# Shaping a nanobody against phosphoribosylanthranilate isomerase

Our starting design is a nanobody that sits against helices and a neighbouring loop of bacterial N-(5'-phosphoribosyl)anthranilate isomerase. Every structure and binding effect here comes from computation, not experiment.

The target: MEPFIKVCGIQTVAEALGAIDAGANTLGFLIGLTHRAEDGISAATGKTIVEAVPDHIRTVLVTHLLDAAEIAEIARSVGVRAIQIHDDLPVVGVLELRRLLPDVELIKAIHVTGEDALQKAQEYEEYVDRLLLDSRTKDRLGGTGQTHDWNLSRKIVQTVSIPVILAGGLKPENVATAIGQVRPAGIDANSGLEQPDGTKDFDKIRAFARFGRQCRFPTT

The starting nanobody: EVQLVESGGGLVQAGGSLRLSCAASGFTGIIIPMTWYRQAPGKEREWVAAISRRLTAHYADSVKGRFTISRDNSKNTVYLQMNSLKPEDTAVYYCNVWFRPPGELAKDYWGQGTQVTVSS

Computed backbone of the complex, before any changes:
Amino acid sequence: MEPFIKVCGIQTVAEALGAIDAGANTLGFLIGLTHRAEDGISAATGKTIVEAVPDHIRTVLVTHLLDAAEIAEIARSVGVRAIQIHDDLPVVGVLELRRLLPDVELIKAIHVTGEDALQKAQEYEEYVDRLLLDSRTKDRLGGTGQTHDWNLSRKIVQTVSIPVILAGGLKPENVATAIGQVRPAGIDANSGLEQPDGTKDFDKIRAFARFGRQCRFPTT
Amino acid sequence: EVQLVESGGGLVQAGGSLRLSCAASGFTGIIIPMTWYRQAPGKEREWVAAISRRLTAHYADSVKGRFTISRDNSKNTVYLQMNSLKPEDTAVYYCNVWFRPPGELAKDYWGQGTQVTVSS
């Protein structure tokens, strides 16, 4: 099975095609975040990008919306192949998304902030195609955004039975270590693949993708 | 080969009860979630209840408090106890299993359905 190599926060056709040329096979679009995200795009812009990329590229709607019908309408309008549920859509909402969009892949993001992350992963794994582990440091007890404790992420990968994508602070400098420790089926990054001005750094994407080819999911 | 066999449907008066069962066979490995869906005449198929292999249950709002889903992992069988039935519960009820063959993405498997008719 080909590894999942995702570049998130794609805003333009040029960025999409450049990321693909650099070795990404999965592109993330932040849509339905009109209240908060600086790298968010409209559904119309997302549609333009999706229509411009090759059919074999996995296109992912990344959303914080909590209404399955609204998510499904956006996904249909854009024409994405997958949805990343990046907020607290409950299992019943996930079941409704499956009903509304039976041919669209579902990815549930799990925020790895404490031991409850394993319980959440086990709750959702039966209802989605993949998990994505978003590592965030718990701020009140001294965690940092620079340090990533992959032990819990590794435990999640060992426990669940579906492909797990590792995310959260990944960049070329740390991704080989992260893959070695966590053994994910794929990798995802956004800000770690940018130049200081926030534009995509295609040399970073190329290095990231090269390491990402080491990811495996058993196909026995 | 994979088979899902529903049983327990029938005609019942409003306020009555029925118990549906679905036996799953031909799966290799662990059956992940077991789910009941229903489809009323002229309507889209809708989910009713789901239960994980860890016995965590979820329900559609329209059936909460009246329906109870359960499963027996040793028999690969899921049950739906339907109490306080209403005419709007009239539908064909389908068993669904979302099963991941080794090395593949999960696939939905469906039973043939069992008719539930609730008369007023």
């Amino acid at each position: 099975m080909e590894p999942f190599i995702k570049v998130c926060g794609i805003q333009t056709v040029a960025e999409a095609l450049g990321a693909i040329d650099a070795g990404a096979n999965t592109l993330g679009f932040l849509i339905g975040l009109t209240h908060r995200a600086e790298d968010g795009i409209s559904a119309a812009t997302g549609k333009t990008i999706v229509e411009a990329v090759p059919d074999h590229i996995r296109t992912v709607l990344v959303t914080h919306l909590l209404d399955a019908a609204e998510i499904a309408e956006i996904a249909r309008s854009v024409g994405v192949r997958a949805i990343q549920i990046h907020d607290d859509l409950p299992v019943v909402g996930v079941l409704e998304l499956r009903r509304l969009l039976p041919d669209v892949e579902l990815i549930k993001a799990i925020h790895v902030t404490g031991e409850d992350a394993l319980q959440k992963a086990q709750e959702y794994e039966e209802y989605v195609d993949r998990l994505l582990l978003d590592s965030r440091t718990k701020d009140r007890l001294g965690g940092t955004g620079q340090t990533h404790d992959w032990n819990l992420s590794r435990k999640i990968v060992q426990t669940v039975s579906i492909p797990v994508i590792l995310a959260g602070g990944l960049k070329p400098e740390n991704v080989a270590t992260a893959i070695g420790q966590v053994r994910p089926a794929g990798i995802d990054a956004n800000s770690g693949l940018e130049q200081p001005d926030g534009t995509k750094d295609f040399d970073k994407i190329r290095a990231f993708a090269r390491f990402g080819r080491q990811c495996r999911f058993p196909t026995t | 080969e994979v088979q899902l066999v529903e049983s327990g449907g029938g005609l019942v008066q409003a306020g009555g009860s029925l118990r549906l069962s679905c036996a799953a066979s031909g799966f290799t490995g662990i059956i992940i979630p077991m789910t009941w869906y229903r489809q009323a005449p002229g309507k889209e198929r809708e989910w009713v209840a789901a239960i994980s292999r860890r016995l965590t249950a979820h329900y559609a709002d329209s059936v909460k408090g009246r329906f109870t889903i359960s499963r027996d992992n040793s028999k690969n069988t899921v049950y739906l106890q339907m109490n306080s039935l209403k005419p709007e519960d009239t539908a064909v009820y389908y068993c669904n299993v979302w099963f991941r063959p080794p090395g593949e993405l999960a696939k939905d498997y469906w039973g043939q359905g069992t008719q539930v008719t609730v008369s007023s």

We number residues sequentially along each chain, without an antibody scheme. In the framework, W47 rests on target V92 and L95, and the R45 backbone hydrogen-bonds to target R99. CDR1's P33 leans on target E126. In CDR2, R53 forms salt bridges with target E125 and E126, while R54 and H58 lie against target Q122 and V91.

In CDR3, W98 covers target R98 and the stretch from E126 to D129. Binder R100 hydrogen-bonds to the target's D129 backbone, and binder D108 pairs with target R98.

Each swap is made in the nanobody, on the best design so far, which we call the template.

## 1. I32→V

We begin with I32→V in CDR1, and the score is level with the template's. Neither side chain holds a steady contact, so trimming a carbon changes little. Binder D108 loses its salt bridge to target R98 at no apparent cost.

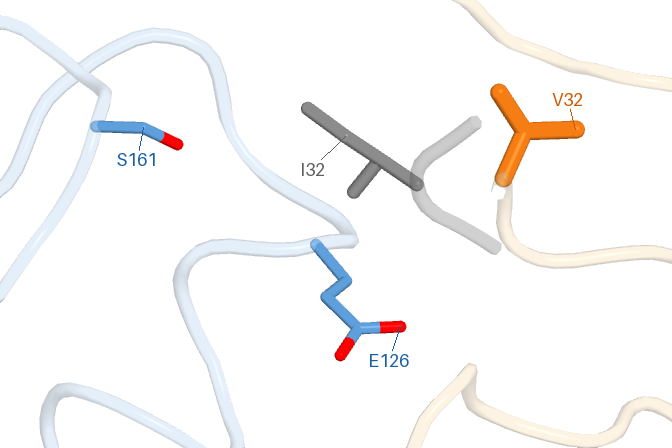
I32→V near target E126 and S161, with the old side chain gray, the new one orange and target residues blue. The close-ups each come from a single predicted structure, whose polar contacts are dashed; the discussion ignores those that don't recur across predictions.

## 2. I51→L + S52→R

With I51→L + S52→R in CDR2, the design is far inferior by the score. Originally I51 grazes target Y127, and S52 grazes E126 and Y127. Now no reliable pose emerges. Arginine may be too bulky here, but we cannot separate the two swaps.

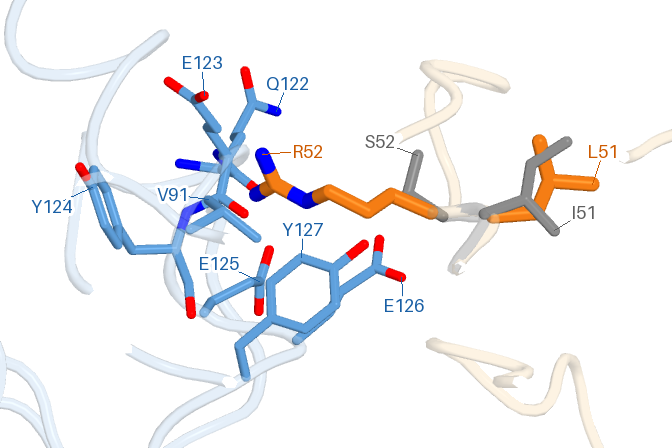
I51→L + S52→R overlaid on the template's pose, near target E126 and Y127.

## 3. W98→Y + D108→T

In CDR3, W98→Y + D108→T leaves the score about unchanged. Tyrosine meets target L95 and R98, giving up tryptophan's reach along E126 to D129, and threonine drops the salt bridge. Binder R53 and R54 also lose contacts, while binder W110 settles on target R99, perhaps compensating.

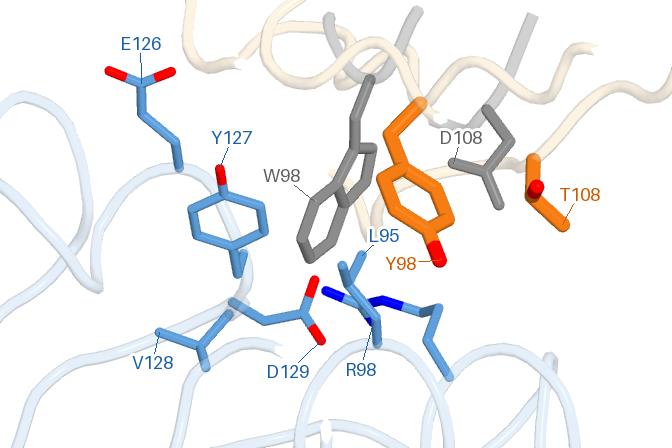
W98→Y + D108→T beside target L95, R98 and E126 to D129.

## 4. I51→K + L105→Q

Next comes I51→K + L105→Q, in CDR2 and CDR3, which is greatly inferior by the score. I51 only brushes target Y127 and L105 has no lasting contact, yet the complex can no longer be placed confidently. Isoleucine may support CDR2 from within, though both designs that replace it carry a second swap.

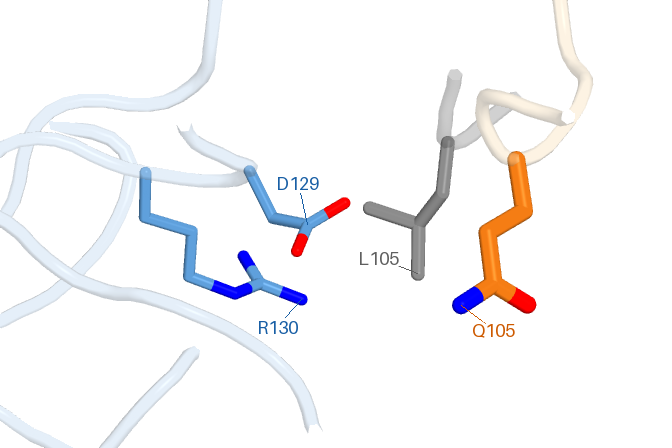
L105→Q overlaid on the template's pose, near target D129 and R130.

## 5. S52→A

S52→A in CDR2 ties with the template. Alanine skims target E126 and Y127 just as serine does, so the hydroxyl seems dispensable. The salt bridges to target E125 and E126 pass from binder R53 to R54, suggesting that either arginine can serve this acidic patch.

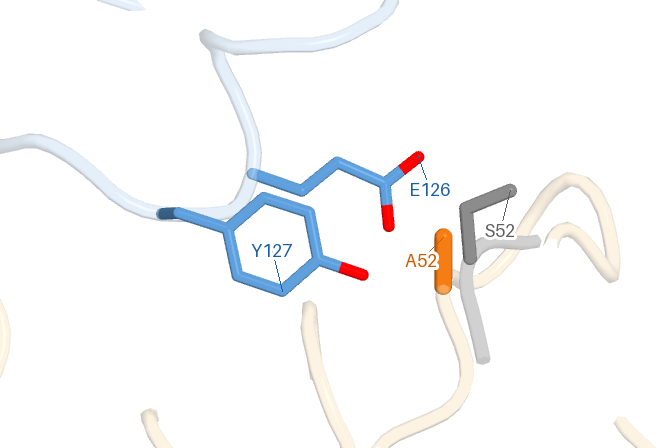
S52→A beside target E126 and Y127.

## 6. R100→I

The score finds R100→I, in CDR3, far inferior. Arginine hydrogen-bonds to the backbone of target D129, which an isoleucine side chain cannot do, and the pose becomes uncertain. That bond may be an anchor in this particular template.

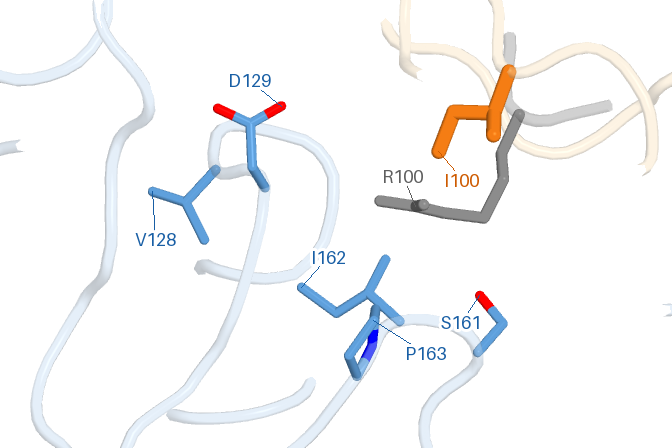
R100→I near target D129, S161 and I162.

## 7. I32→F + L105→F

I32→F + L105→F, in CDR1 and CDR3, is superior by the score and becomes the template. Neither original residue has a stable contact. Now F32 lies against target E126, S161 and I162, and F105 against target E105. The larger rings plausibly reach surface that the aliphatic chains miss, though we cannot credit either alone.

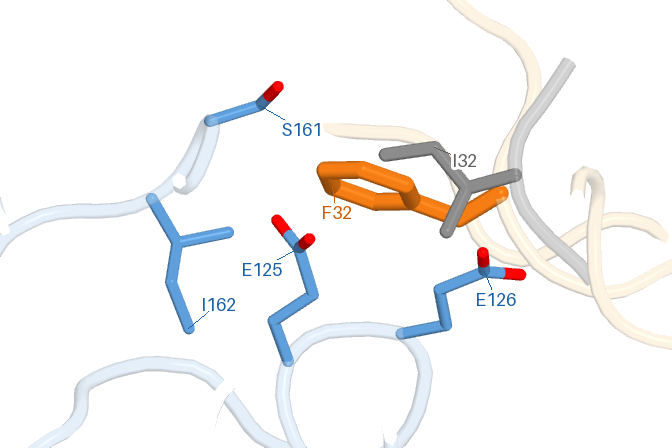
I32→F beside target E125, E126, S161 and I162.

## 8. W98→R

By the score, W98→R in CDR3 is superior, and we carry it forward. Tryptophan rests on target R98, E126 and D129, whereas arginine forms a salt bridge with D129. There are costs: the new charge sits near the target's own R98, and binder R100 and D108 lose their bonds to target D129 and R98. We infer that the new ion pair outweighs them.

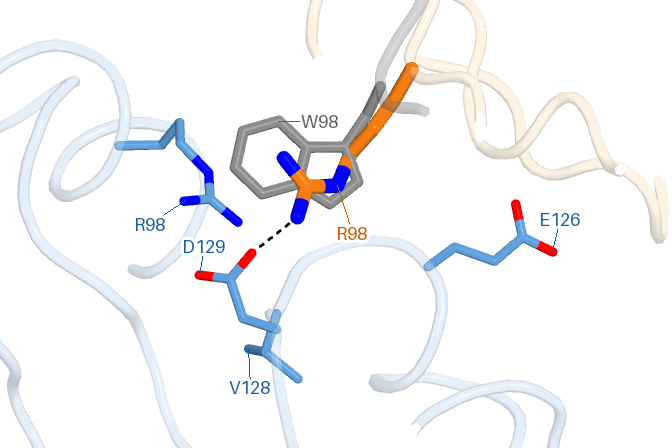
W98→R among target R98, E126, V128 and D129.

## 9. G103→D

G103→D in CDR3 makes no real difference to the score. Glycine just reaches target T219, and aspartate lightly touches T219 and T220. The added charge finds no partner at this edge.

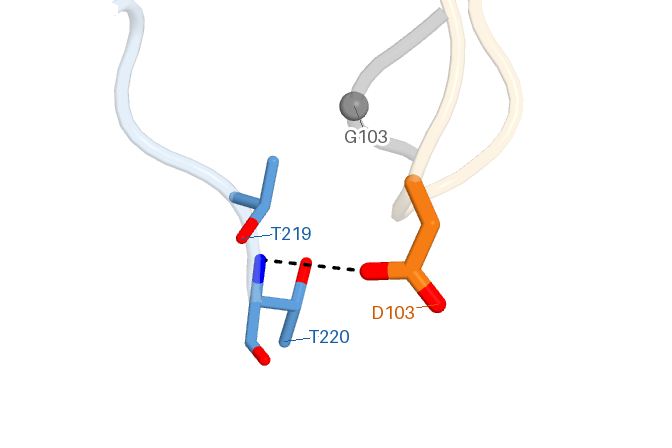
G103→D near target T219 and T220.

## 10. P33→A

Back in CDR1, P33→A proves superior by the score and gives us a new template. Alanine keeps proline's packing on target E126 and Y127 and adds a backbone hydrogen bond to E126. Proline has no amide hydrogen to donate, which probably explains the gain. The neighbours also settle in: binder F32 against target E125, A50 against Y127, and S52 against E126.

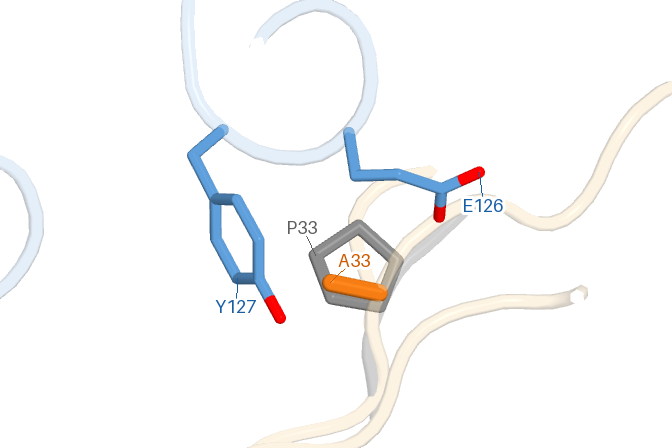
P33→A against target E126 and Y127.

## 11. R100→V

R100→V in CDR3 scores on a par with the template. By now, arginine bonds to the backbones of target S161 and P218 and lies on F217. Valine merely brushes S161, and binder A33, A50 and S52 lose some packing.

The contacts do not explain why valine is tolerated here when isoleucine was not in design 6. Possibly binder R98, now holding target D129, makes position 100 less critical.

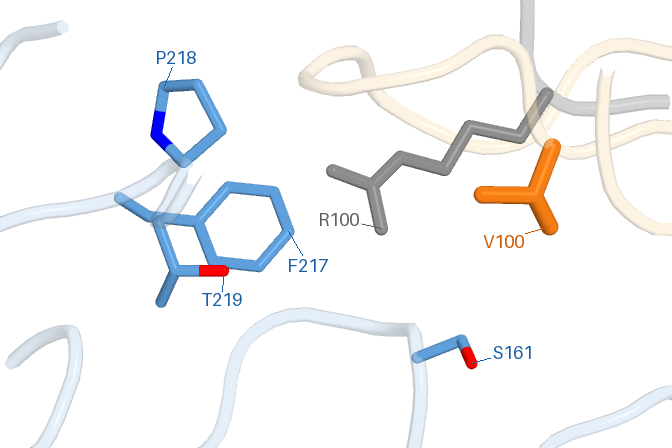
R100→V near target S161, F217 and P218.

## 12. R98→Y

With R98→Y in CDR3, we get a design inferior by the score. Tyrosine packs broadly, keeps the bond to the target's V128 backbone and removes the like charge beside target R98. But the salt bridge to target D129 becomes a neutral hydrogen bond, and binder R100 trades target S161, F217 and P218 for I162. Taken with design 8, this suggests that charge pairing matters more here than aromatic coverage.

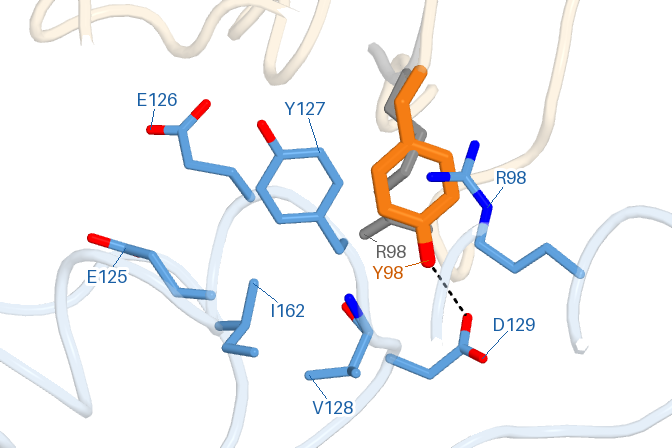
R98→Y beside target R98 and E125 to D129.

## 13. A106→K

For A106→K in CDR3, the score holds steady. Alanine scarcely meets target D129, while lysine reaches the backbones of target E125 and V128. Those hydrogen bonds may only repay the cost of restraining and desolvating a flexible, charged chain.

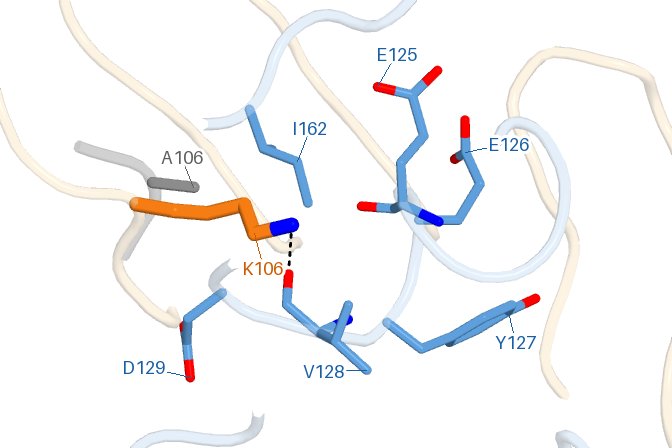
A106→K near target E125, V128 and D129.

## 14. F105→P

F105→P in CDR3 is equivalent by the score. In this template, phenylalanine sits on target M1, P163 and F217. Proline keeps none of these contacts, and binder R100 loses its bond to target P218, so this patch appears to contribute little.

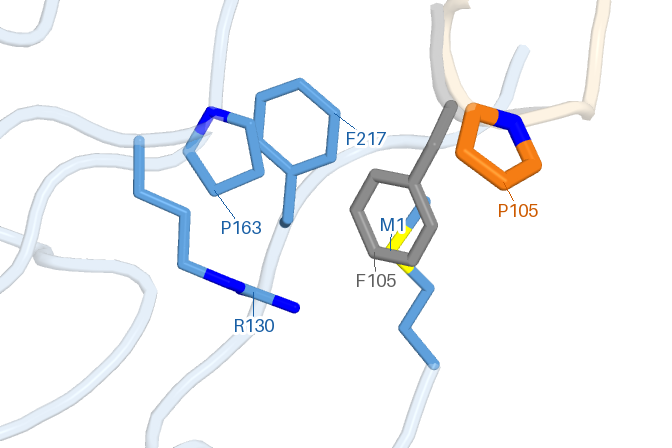
F105→P near target M1, P163 and F217.

## 15. F105→M

At the same position, F105→M comes out even. Flexible methionine keeps target M1 and P163 and exchanges F217 for D129 and R130. An aromatic ring seems unnecessary.

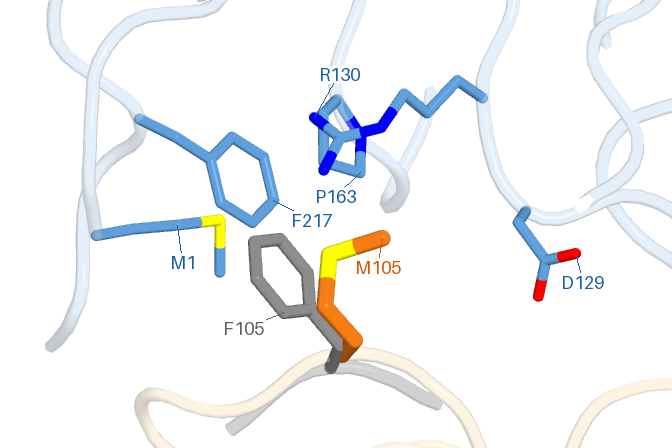
F105→M among target M1, D129, R130, P163 and F217.

## 16. F105→I

F105→I likewise matches the template's score. Of phenylalanine's three partners, the shorter, branched isoleucine retains only target M1. This tolerance hints that F32 drives the gain in design 7, although that swap is never tested alone.

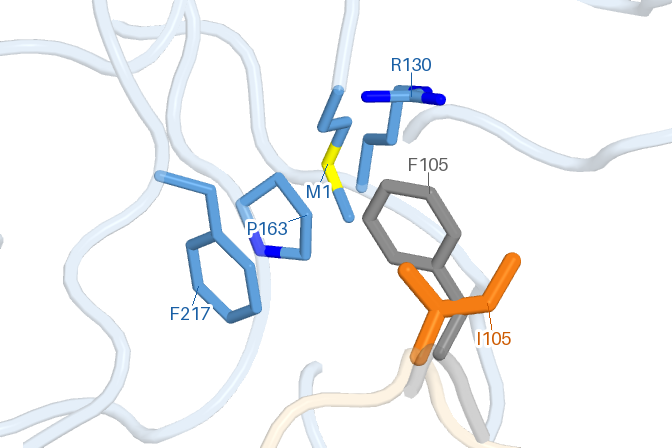
F105→I near target M1, P163 and F217.

## What the target asks for

The best overall is design 10, carrying I32→F + P33→A + W98→R + L105→F. It is far superior to the start by the score, and its interface is predicted with confidence.

Its sequence: EVQLVESGGGLVQAGGSLRLSCAASGFTGIIFAMTWYRQAPGKEREWVAAISRRLTAHYADSVKGRFTISRDNSKNTVYLQMNSLKPEDTAVYYCNVRFRPPGEFAKDYWGQGTQVTVSS

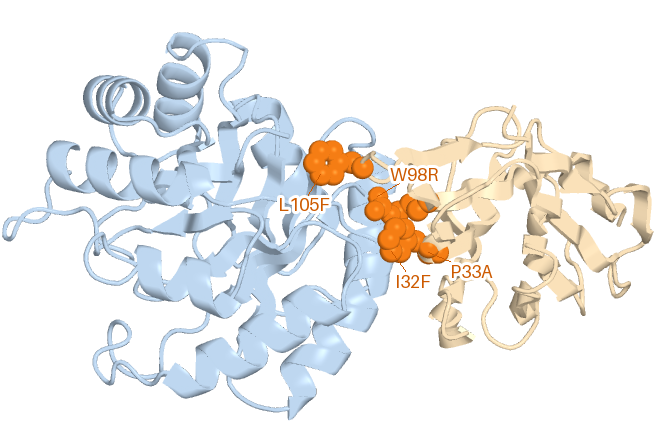
The final complex, with the target pale blue, the nanobody pale orange and the changed side chains as orange spheres.

The predictions favor a binder centred on the target's stretch from E125 to D129. They favor a large ring at binder position 32, a small residue with a free backbone amide at 33, and arginine at 98 to pair with target D129.

In the modelled complex, binder R53 and R54 supply positive charge for target E125 and E126. Binder W47, A50 and H58 cover the hydrophobic surface of target V91, V92, L95 and Y127, while binder E44 and D108 pair with target R99 and R98. Positions 103, 105 and 106 tolerate the alternatives tried, and extra contacts there bring no predicted gain.

The predictions argue against proline at binder position 33 and a neutral aromatic at 98. They also suggest keeping I51, keeping 52 small, and being cautious about replacing R100 unless another residue holds target D129.